Engineer: A loop valine sits among charged neighbours at this site on the THUMP domain of human THUMP domain-containing protein 1. The target's sequence is: DMYKTKKKKTRVILRMLPISGTCKAFLEDMKKYAETFLEPWFKAPNKGTFQIVYKSRNNSHVNREEVIRELAGIVCTLNSENKVDLTNPQYTVVVEIIKAVCCLSVVK

The binder is a nanobody, numbered sequentially rather than by an antibody scheme, and it starts as: QLQLVESGGGLVQAGGSMRLSCAASRNIRFYTMGWHRQAPGKQRELVAKIDSTRTSYADSVKGRFTISRDNTKNTVYLQMNSLKVEDTAVYYCAAQDIFSDKTYWGQGTQVTVSS

This is the structural model for those sequences.
């Protein structure tokens, strides 16, 4: 579930709902999916600061550091003006891995 | 493993300028790069650091030192102007991987400021 408006409220909140997608939890599948999935936020002329939050359970075949680094590389390839900011990012890319399924989302 | 090699140190007269370089063995795009220094008998202190969005400086060098980076050359620089005798120290390049808790250090380069 999803949205958001210029007025803060809320509450209800009107809040930005995370937009998410799923793919197989293997590095090459995640890279392919992320290249398209992340475009609405990060492809030129869009740009912003971002961090990547990685959550995994019941999965030992995917390397956390490698996934984060490859996804950050994809964001920066979509627009070289995108920059990592671990303190006050405009966007958080959430990677959740459960067994063989990866869920990607972007939260403001 | 990330290796860091500092260069550019040496002897300089007070009021002079010097530029230090730190060459990294790998791409530094996702590292917070920094310069630290350690004078004899003192603790190592942060001098300057730079990540993709920010720079920061110790109060003692603000306005005199400038950190910069060139990601295409995997190199970080410290431009030191208006040098003082108290800037005399071994200067160390440091790199902190922003995706892990690993920090890498160079071997250091001596800067000596004579009056």
């Amino acid at each position: 579930d999803m949205y958001k408006t210029k007025k803060k409220k809320t509450r209800v909140i009107l809040r930005m709902l995370p937009i998410s997608g799923t793919c197989k939890a293997f590095l090459e599948d995640m890279k392919k999916y992320a290249e398209t999935f992340l475009e609405p936020w990060f492809k030129a002329p869009n740009k912003g600061t971002f961090q990547i939050v990685y959550k995994s359970r019941n999965n030992s075949h995917v390397n956390r550091e490698e996934v984060i680094r490859e996804l950050a590389g994809i964001v920066c390839t979509l627009n070289s003006e995108n920059k990592v900011d671990l303190t006050n990012p405009q966007y958080t890319v959430v990677v959740e891995i459960i067994k063989a399924v990866c869920c990607l989302s972007v939260v403001k | 493993q990330l290796q860091l090699v500092e260069s550019g140190g040496g002897l300089v007269q007070a009021g002079g300028s010097m530029r230090l370089s730190c060459a990294a063995s790998r791409n530094i795009r996702f590292y917070t790069m920094g310069w630290h220094r350690q004078a004899p008998g003192k603790q190592r202190e942060l001098v300057a650091k730079i990540d993709s969005t920010r720079t920061s400086y110790a109060d003692s060098v603000k306005g005199r030192f400038t950190i910069s980076r060139d990601n295409t050359k995997n190199t970080v620089y410290l431009q030191m102007n208006s040098l003082k005798v108290e800037d005399t120290a071994v200067y160390y390049c440091a790199a902190q991987d922003i995706f892990s808790d690993k920090t890498y250090w160079g071997q250091g380069t001596q800067v000596t400021v004579s009056s």

Analyst: Every structure and binding outcome here is a computed prediction, not a measurement. That valine is target V84. Binder F30 in CDR1 rests against it and against A72, G73 and C76 of a target helix. In CDR2, S52 hydrogen-bonds to the V84 backbone and R54 forms a salt bridge with target D85. In CDR3, D97 pairs with target R69, I98 touches V84, and F99 lies on target I68, R69 and A72.

Engineer: Call the best design so far the template. Is mutating F to Y at position 30, with R to Q at position 54, likely to make the binder stickier?

Analyst: No, likely far less sticky. The variant has no reliable placement on the target. A hydroxyl may fit poorly on the patch under F30, and glutamine cannot form the salt bridge with target D85, but either mutation could be responsible.

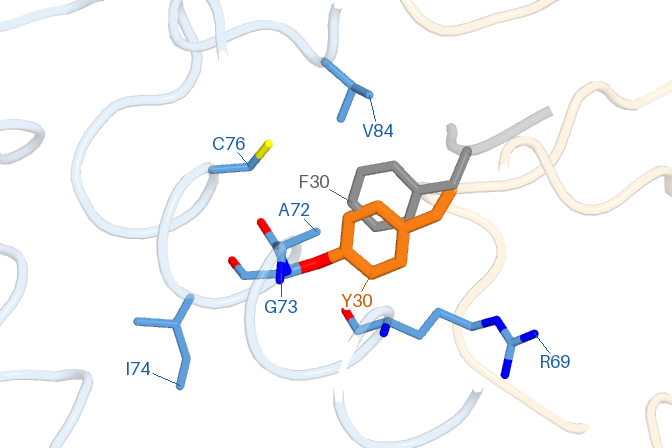
F to Y at position 30, with the old side chain gray, the new one orange, and target residues including A72, G73, C76 and V84 blue. Only one of the repeated predictions is pictured each time, with dashes for its possible hydrogen bonds; the text goes by what most predictions agree on, which may be fewer bonds.

Engineer: Describe the change in predicted affinity from I to Y at position 98 and F to W at position 99.

Analyst: Predicted affinity rises sharply, and this variant becomes the template. Y98 keeps target V84 and also reaches L86. W99 retains the helix contacts, adding target V84 and a backbone hydrogen bond with target R64. The larger aromatics plausibly fill the space between helix and loop better.

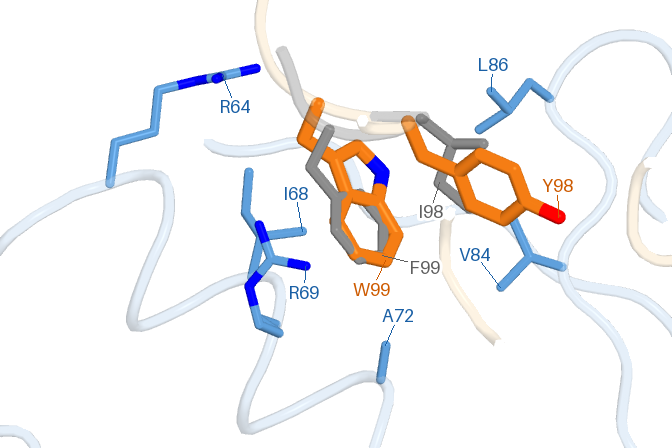
I to Y at position 98 and F to W at position 99, with target R64, I68, V84 and L86.

Engineer: Is R to Y at position 54 likely to be harmful to binding?

Analyst: Yes, likely harmful. In the template, R54 pairs with target D85 and hydrogen-bonds to target T87. Tyrosine lies against D85 and hydrogen-bonds to it, but gives up the charge pairing and T87. New contacts from binder R29 and T53 apparently do not compensate.

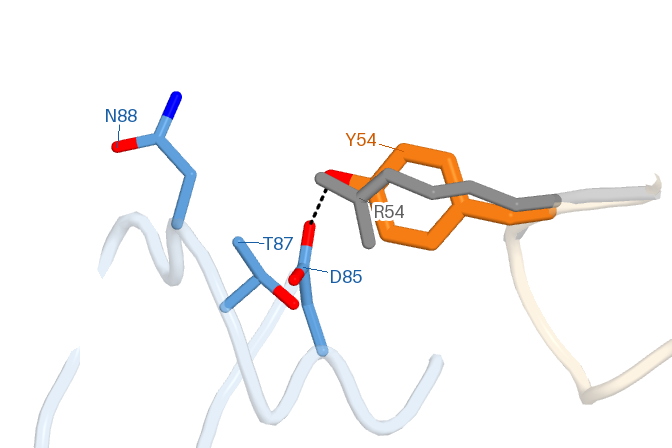
R to Y at position 54, beside target D85, T87 and N88.

Engineer: Is S to D at position 56, with W to F at position 99, likely to make the binder stickier?

Analyst: No, likely less sticky. Position 56 has no lasting contact with either side chain. F99 keeps target I68, R69 and A72 but loses R64 and V84, which makes it the likelier cause.

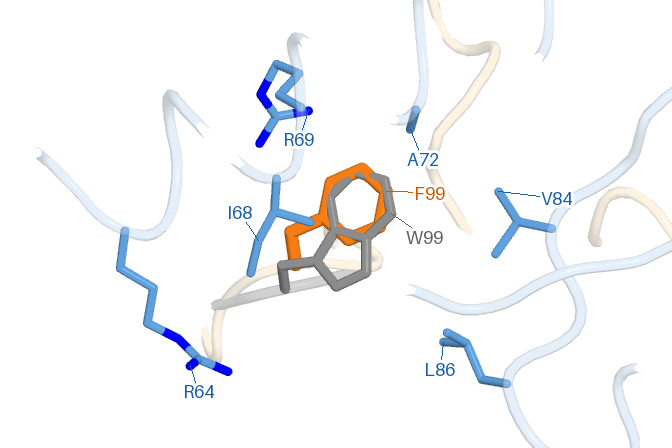
W to F at position 99, with target R64, I68, R69, A72 and V84.

Engineer: How does predicted affinity respond to W to F at position 99 with K to E at position 102?

Analyst: Predicted affinity falls. F99 again loses target R64 and V84. K102 only grazes target E65, and E102 makes no stable contact, so suspicion stays on the smaller ring.

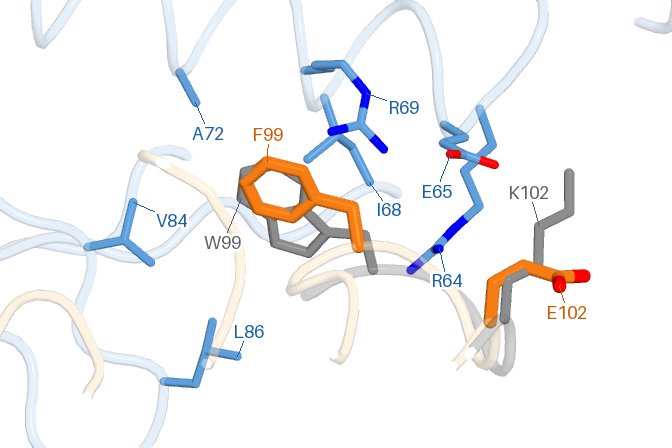
W to F at position 99 and K to E at position 102, with target R64, E65, I68 and V84.

Engineer: Is Y to D at position 31, with R to N at position 54, likely to harm binding?

Analyst: Yes, likely very harmful. No dependable bound arrangement emerges. Y31 only brushes target R69, whereas R54 engages target D85 and T87. Short, neutral asparagine probably cannot do that job, though D31 may contribute to the loss.

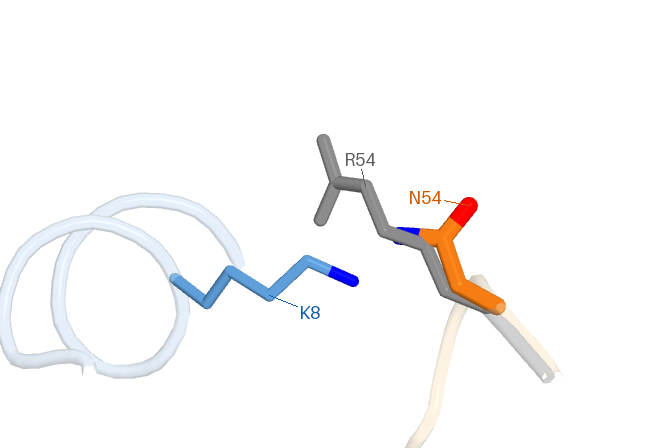
R to N at position 54, with the old binder laid onto the new pose and target K8 drawn.

Engineer: Is W to F at position 99, on its own, likely to make the binder stickier?

Analyst: No, likely less sticky. The same contacts with target R64 and V84 disappear. With this mutation isolated, tryptophan can take some credit for the earlier gain, probably because its larger ring spans helix and loop.

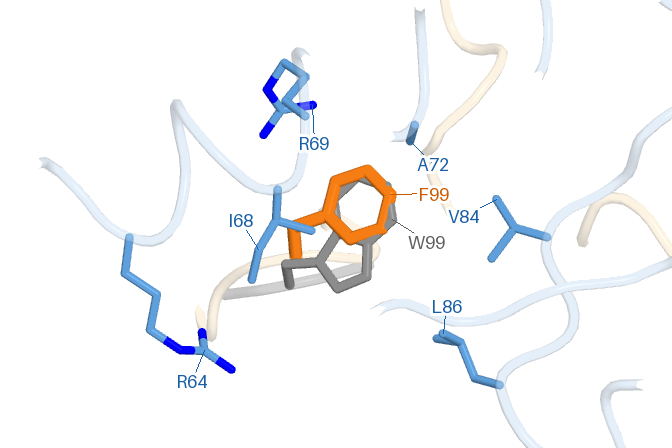
W to F at position 99, among target R64, I68, A72, V84 and L86.

Engineer: Describe the predicted effect of F to T at position 30 with R to K at position 54.

Analyst: Predicted affinity falls steeply, and the binder's placement becomes uncertain. Threonine is probably too small to cover target A72, G73, C76 and V84 as F30 does. Lysine keeps the charge but lacks the branched head with which R54 meets target D85 and T87. The two effects cannot be separated here.

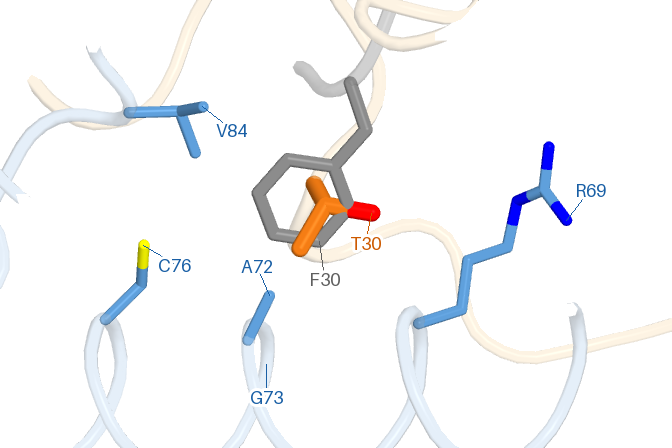
F to T at position 30, with target A72, G73, C76 and V84.

Engineer: Is R to M at position 29 likely to be harmful?

Analyst: No, likely neutral, so the template keeps R29. Arginine skims target G73 and C76, while methionine settles against C76. That closer contact brings no clear benefit, suggesting a peripheral position.

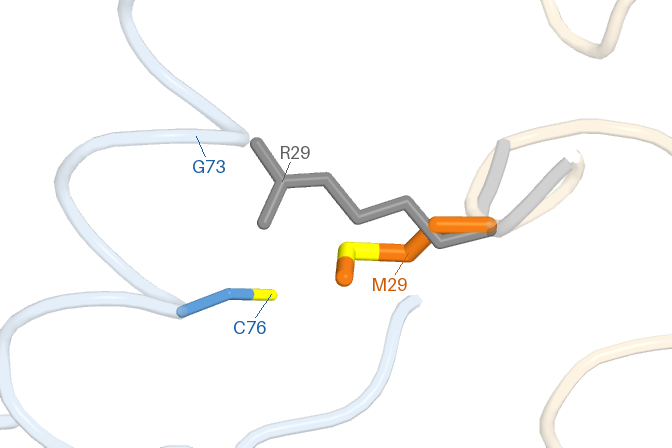
R to M at position 29, near target G73 and C76.

Engineer: Is T to V at position 53, with S to Y at position 56, likely to make the binder stickier?

Analyst: Yes, likely stickier, and both mutations enter the template. Binder T53 leans on target D85, while binder V53, with a methyl replacing the hydroxyl, also meets target K83. Lysine's long hydrocarbon stem may suit a nonpolar neighbour. Y56, like the serine, makes no persistent contact, but its contribution cannot be excluded.

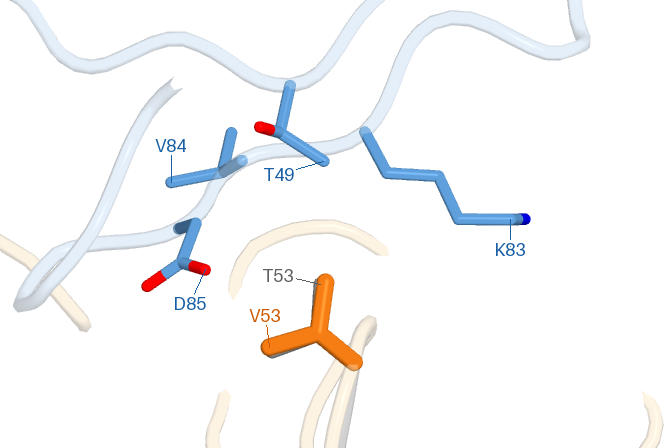
T to V at position 53, with target T49, K83, V84 and D85.

Engineer: What happens to predicted affinity with F to W at position 30 and W to M at position 99?

Analyst: Predicted affinity falls a long way, leaving no trustworthy pose. In the template, both rings touch target R69, A72 and V84. W30 may crowd the helix, and flexible M99 may cover it poorly, but neither explanation is isolated.

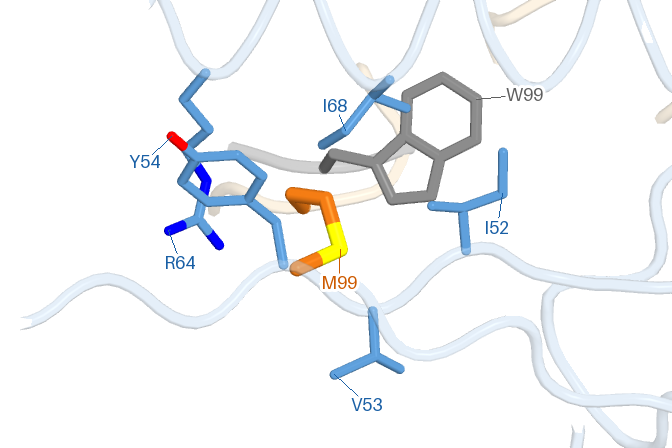
W to M at position 99, with the old binder laid onto the new pose and the target's I52, V53, Y54, R64 and I68 drawn.

Engineer: Is W to V at position 99 likely to hurt binding?

Analyst: Yes, likely severely. This mutation alone leaves the binder without a convincing placement. Valine is hydrophobic but presumably too short to span target I68, R69, A72 and V84, so size appears to matter as well.

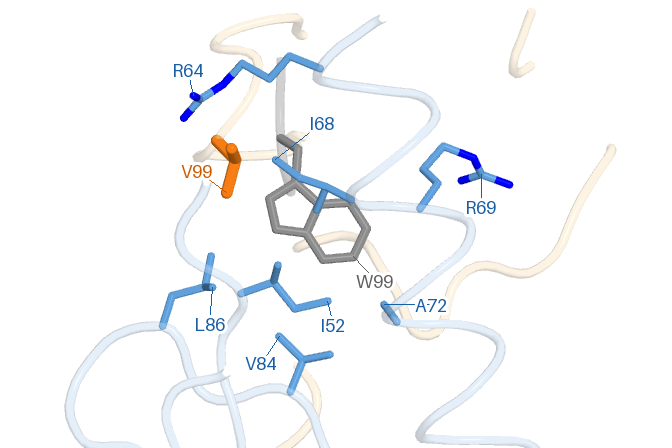
W to V at position 99, with target I68, R69, A72 and V84.

Engineer: Is D to W at position 97 likely to make the binder stickier?

Analyst: No, likely unchanged, and D97 stays. The salt bridge with target R69 gives way to packing against target E65 and I68. Binder W99 gains hydrogen bonds to target Q51 and the backbone of target I52, but it and F30 lose R69, and F30 also loses target G73. The gains and losses seem to cancel.

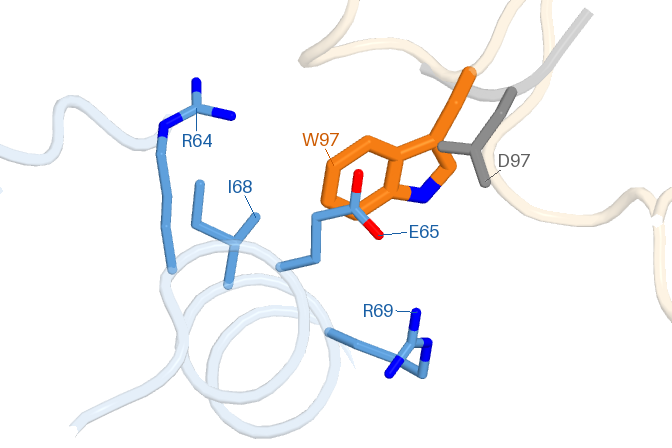
D to W at position 97, beside target R64, E65, I68 and R69.

Engineer: Describe the change in predicted affinity from W to F at position 99 on the current template.

Analyst: Predicted affinity falls. Here W99 shows no hydrogen bond to target R64, so the contact lost at this position is target V84. That points to reaching the valine as tryptophan's consistent advantage.

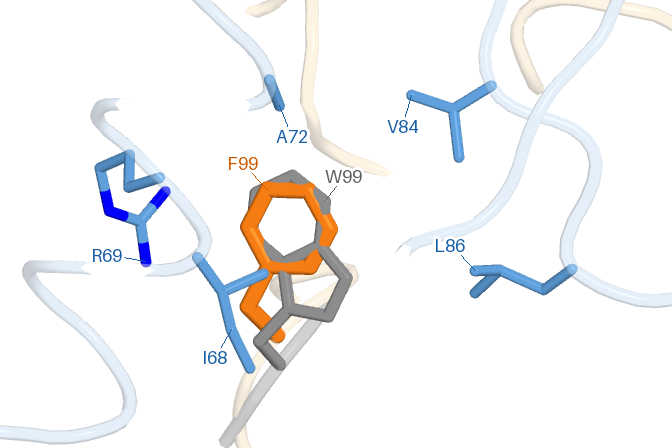
W to F at position 99, with target I68, R69, A72, V84 and L86.

Engineer: Is D to W at position 97, with S to R at position 100, likely to be harmful?

Analyst: Yes, likely harmful. W97 trades the salt bridge for packing along target E65, I68 and R69, with the same shifts at binder F30 and W99 as before. R100 forms a salt bridge with E65, which serine hardly reaches. Since W97 alone is predicted to be neutral, R100 seems costly in this pairing, though the contacts do not explain why.

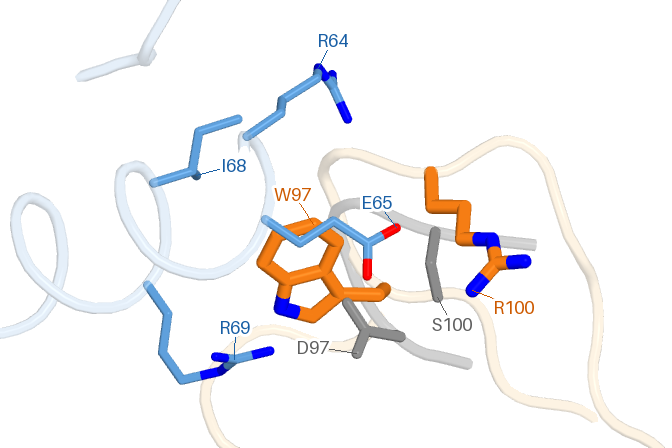
D to W at position 97 and S to R at position 100, with target R64, E65, I68 and R69.

Engineer: Is S to M at position 52 likely to make the binder stickier?

Analyst: Yes, likely a little stickier, and M52 joins the template. The hydrogen bond to the backbone of target V84 is replaced by packing against target K83 and V84. The added nonpolar contact may just outweigh the lost bond.

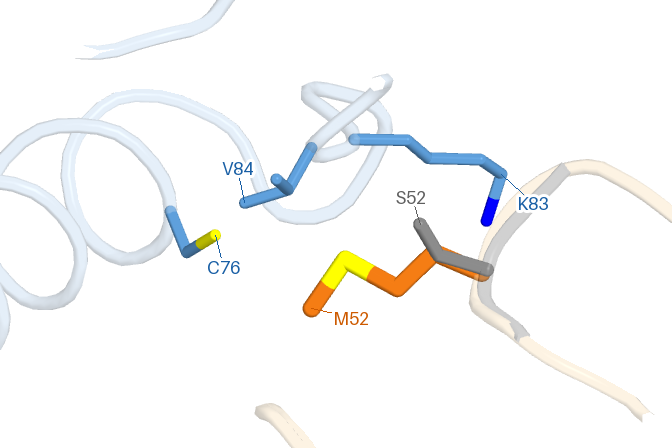
S to M at position 52, near target C76, K83 and V84.

Engineer: How does predicted affinity change with W to K at position 99 and S to K at position 100?

Analyst: Predicted affinity drops heavily, and the bound position is unresolved. W99 covers target I68, R69, A72 and V84 and again bonds to R64, while S100 scarcely meets target E65. Losing the ring probably dominates, and positive charge near the target's arginines may add repulsion.

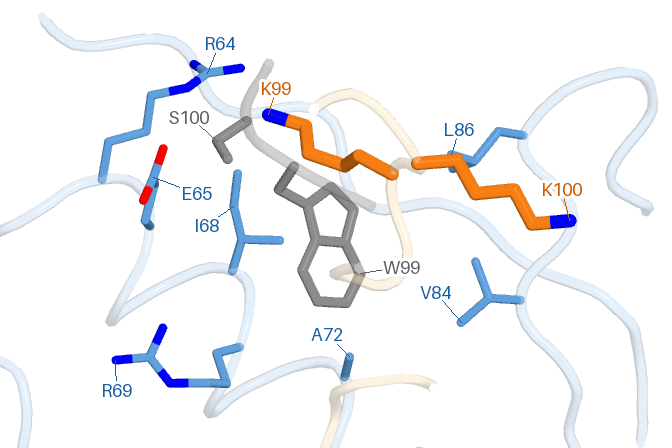
W to K at position 99 and S to K at position 100, with target R64, E65, R69 and V84.

Engineer: Which variant ranks best overall?

Analyst: The one carrying M52, V53, Y56, Y98 and W99. It is predicted to bind far better than the start, with a confidently modelled interface. Its sequence is: QLQLVESGGGLVQAGGSMRLSCAASRNIRFYTMGWHRQAPGKQRELVAKIDMVRTYYADSVKGRFTISRDNTKNTVYLQMNSLKVEDTAVYYCAAQDYWSDKTYWGQGTQVTVSS

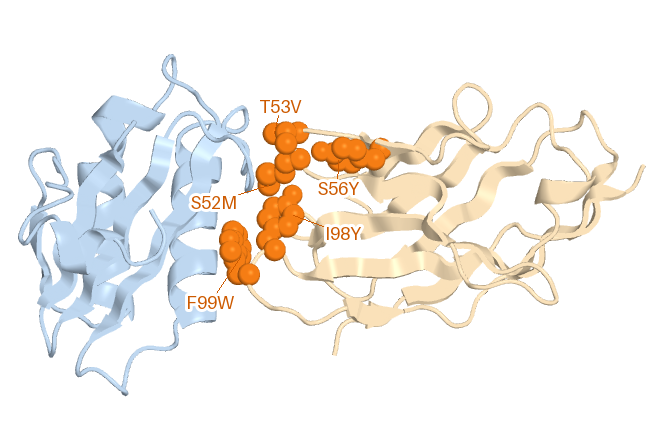
The whole final complex, with the target pale blue, the binder pale orange, and side chains that differ from the start as orange spheres.

Engineer: What does this target want from a binder?

Analyst: The predictions favor aromatic cover over target V84 and the neighbouring helix. The clearest preference is tryptophan at binder position 99, where phenylalanine ranks lower and valine far lower. F30 and Y98 complete that cover, although they change only in paired mutations, so their separate worth is less certain.

Along the target loop, the predictions favor binder R54 for pairing with D85 and bonding to T87. Nonpolar side chains also seem to suit target K83: binder M52 helps slightly, and binder V53 helps in company with Y56. Binder position 29 tolerates methionine, and position 97 accepts either aspartate or tryptophan.

They argue against shrinking W99, replacing R54, or combining W97 with R100, and every variant that alters F30 fares badly. An extra contact, even a salt bridge, does not by itself mean better predicted binding.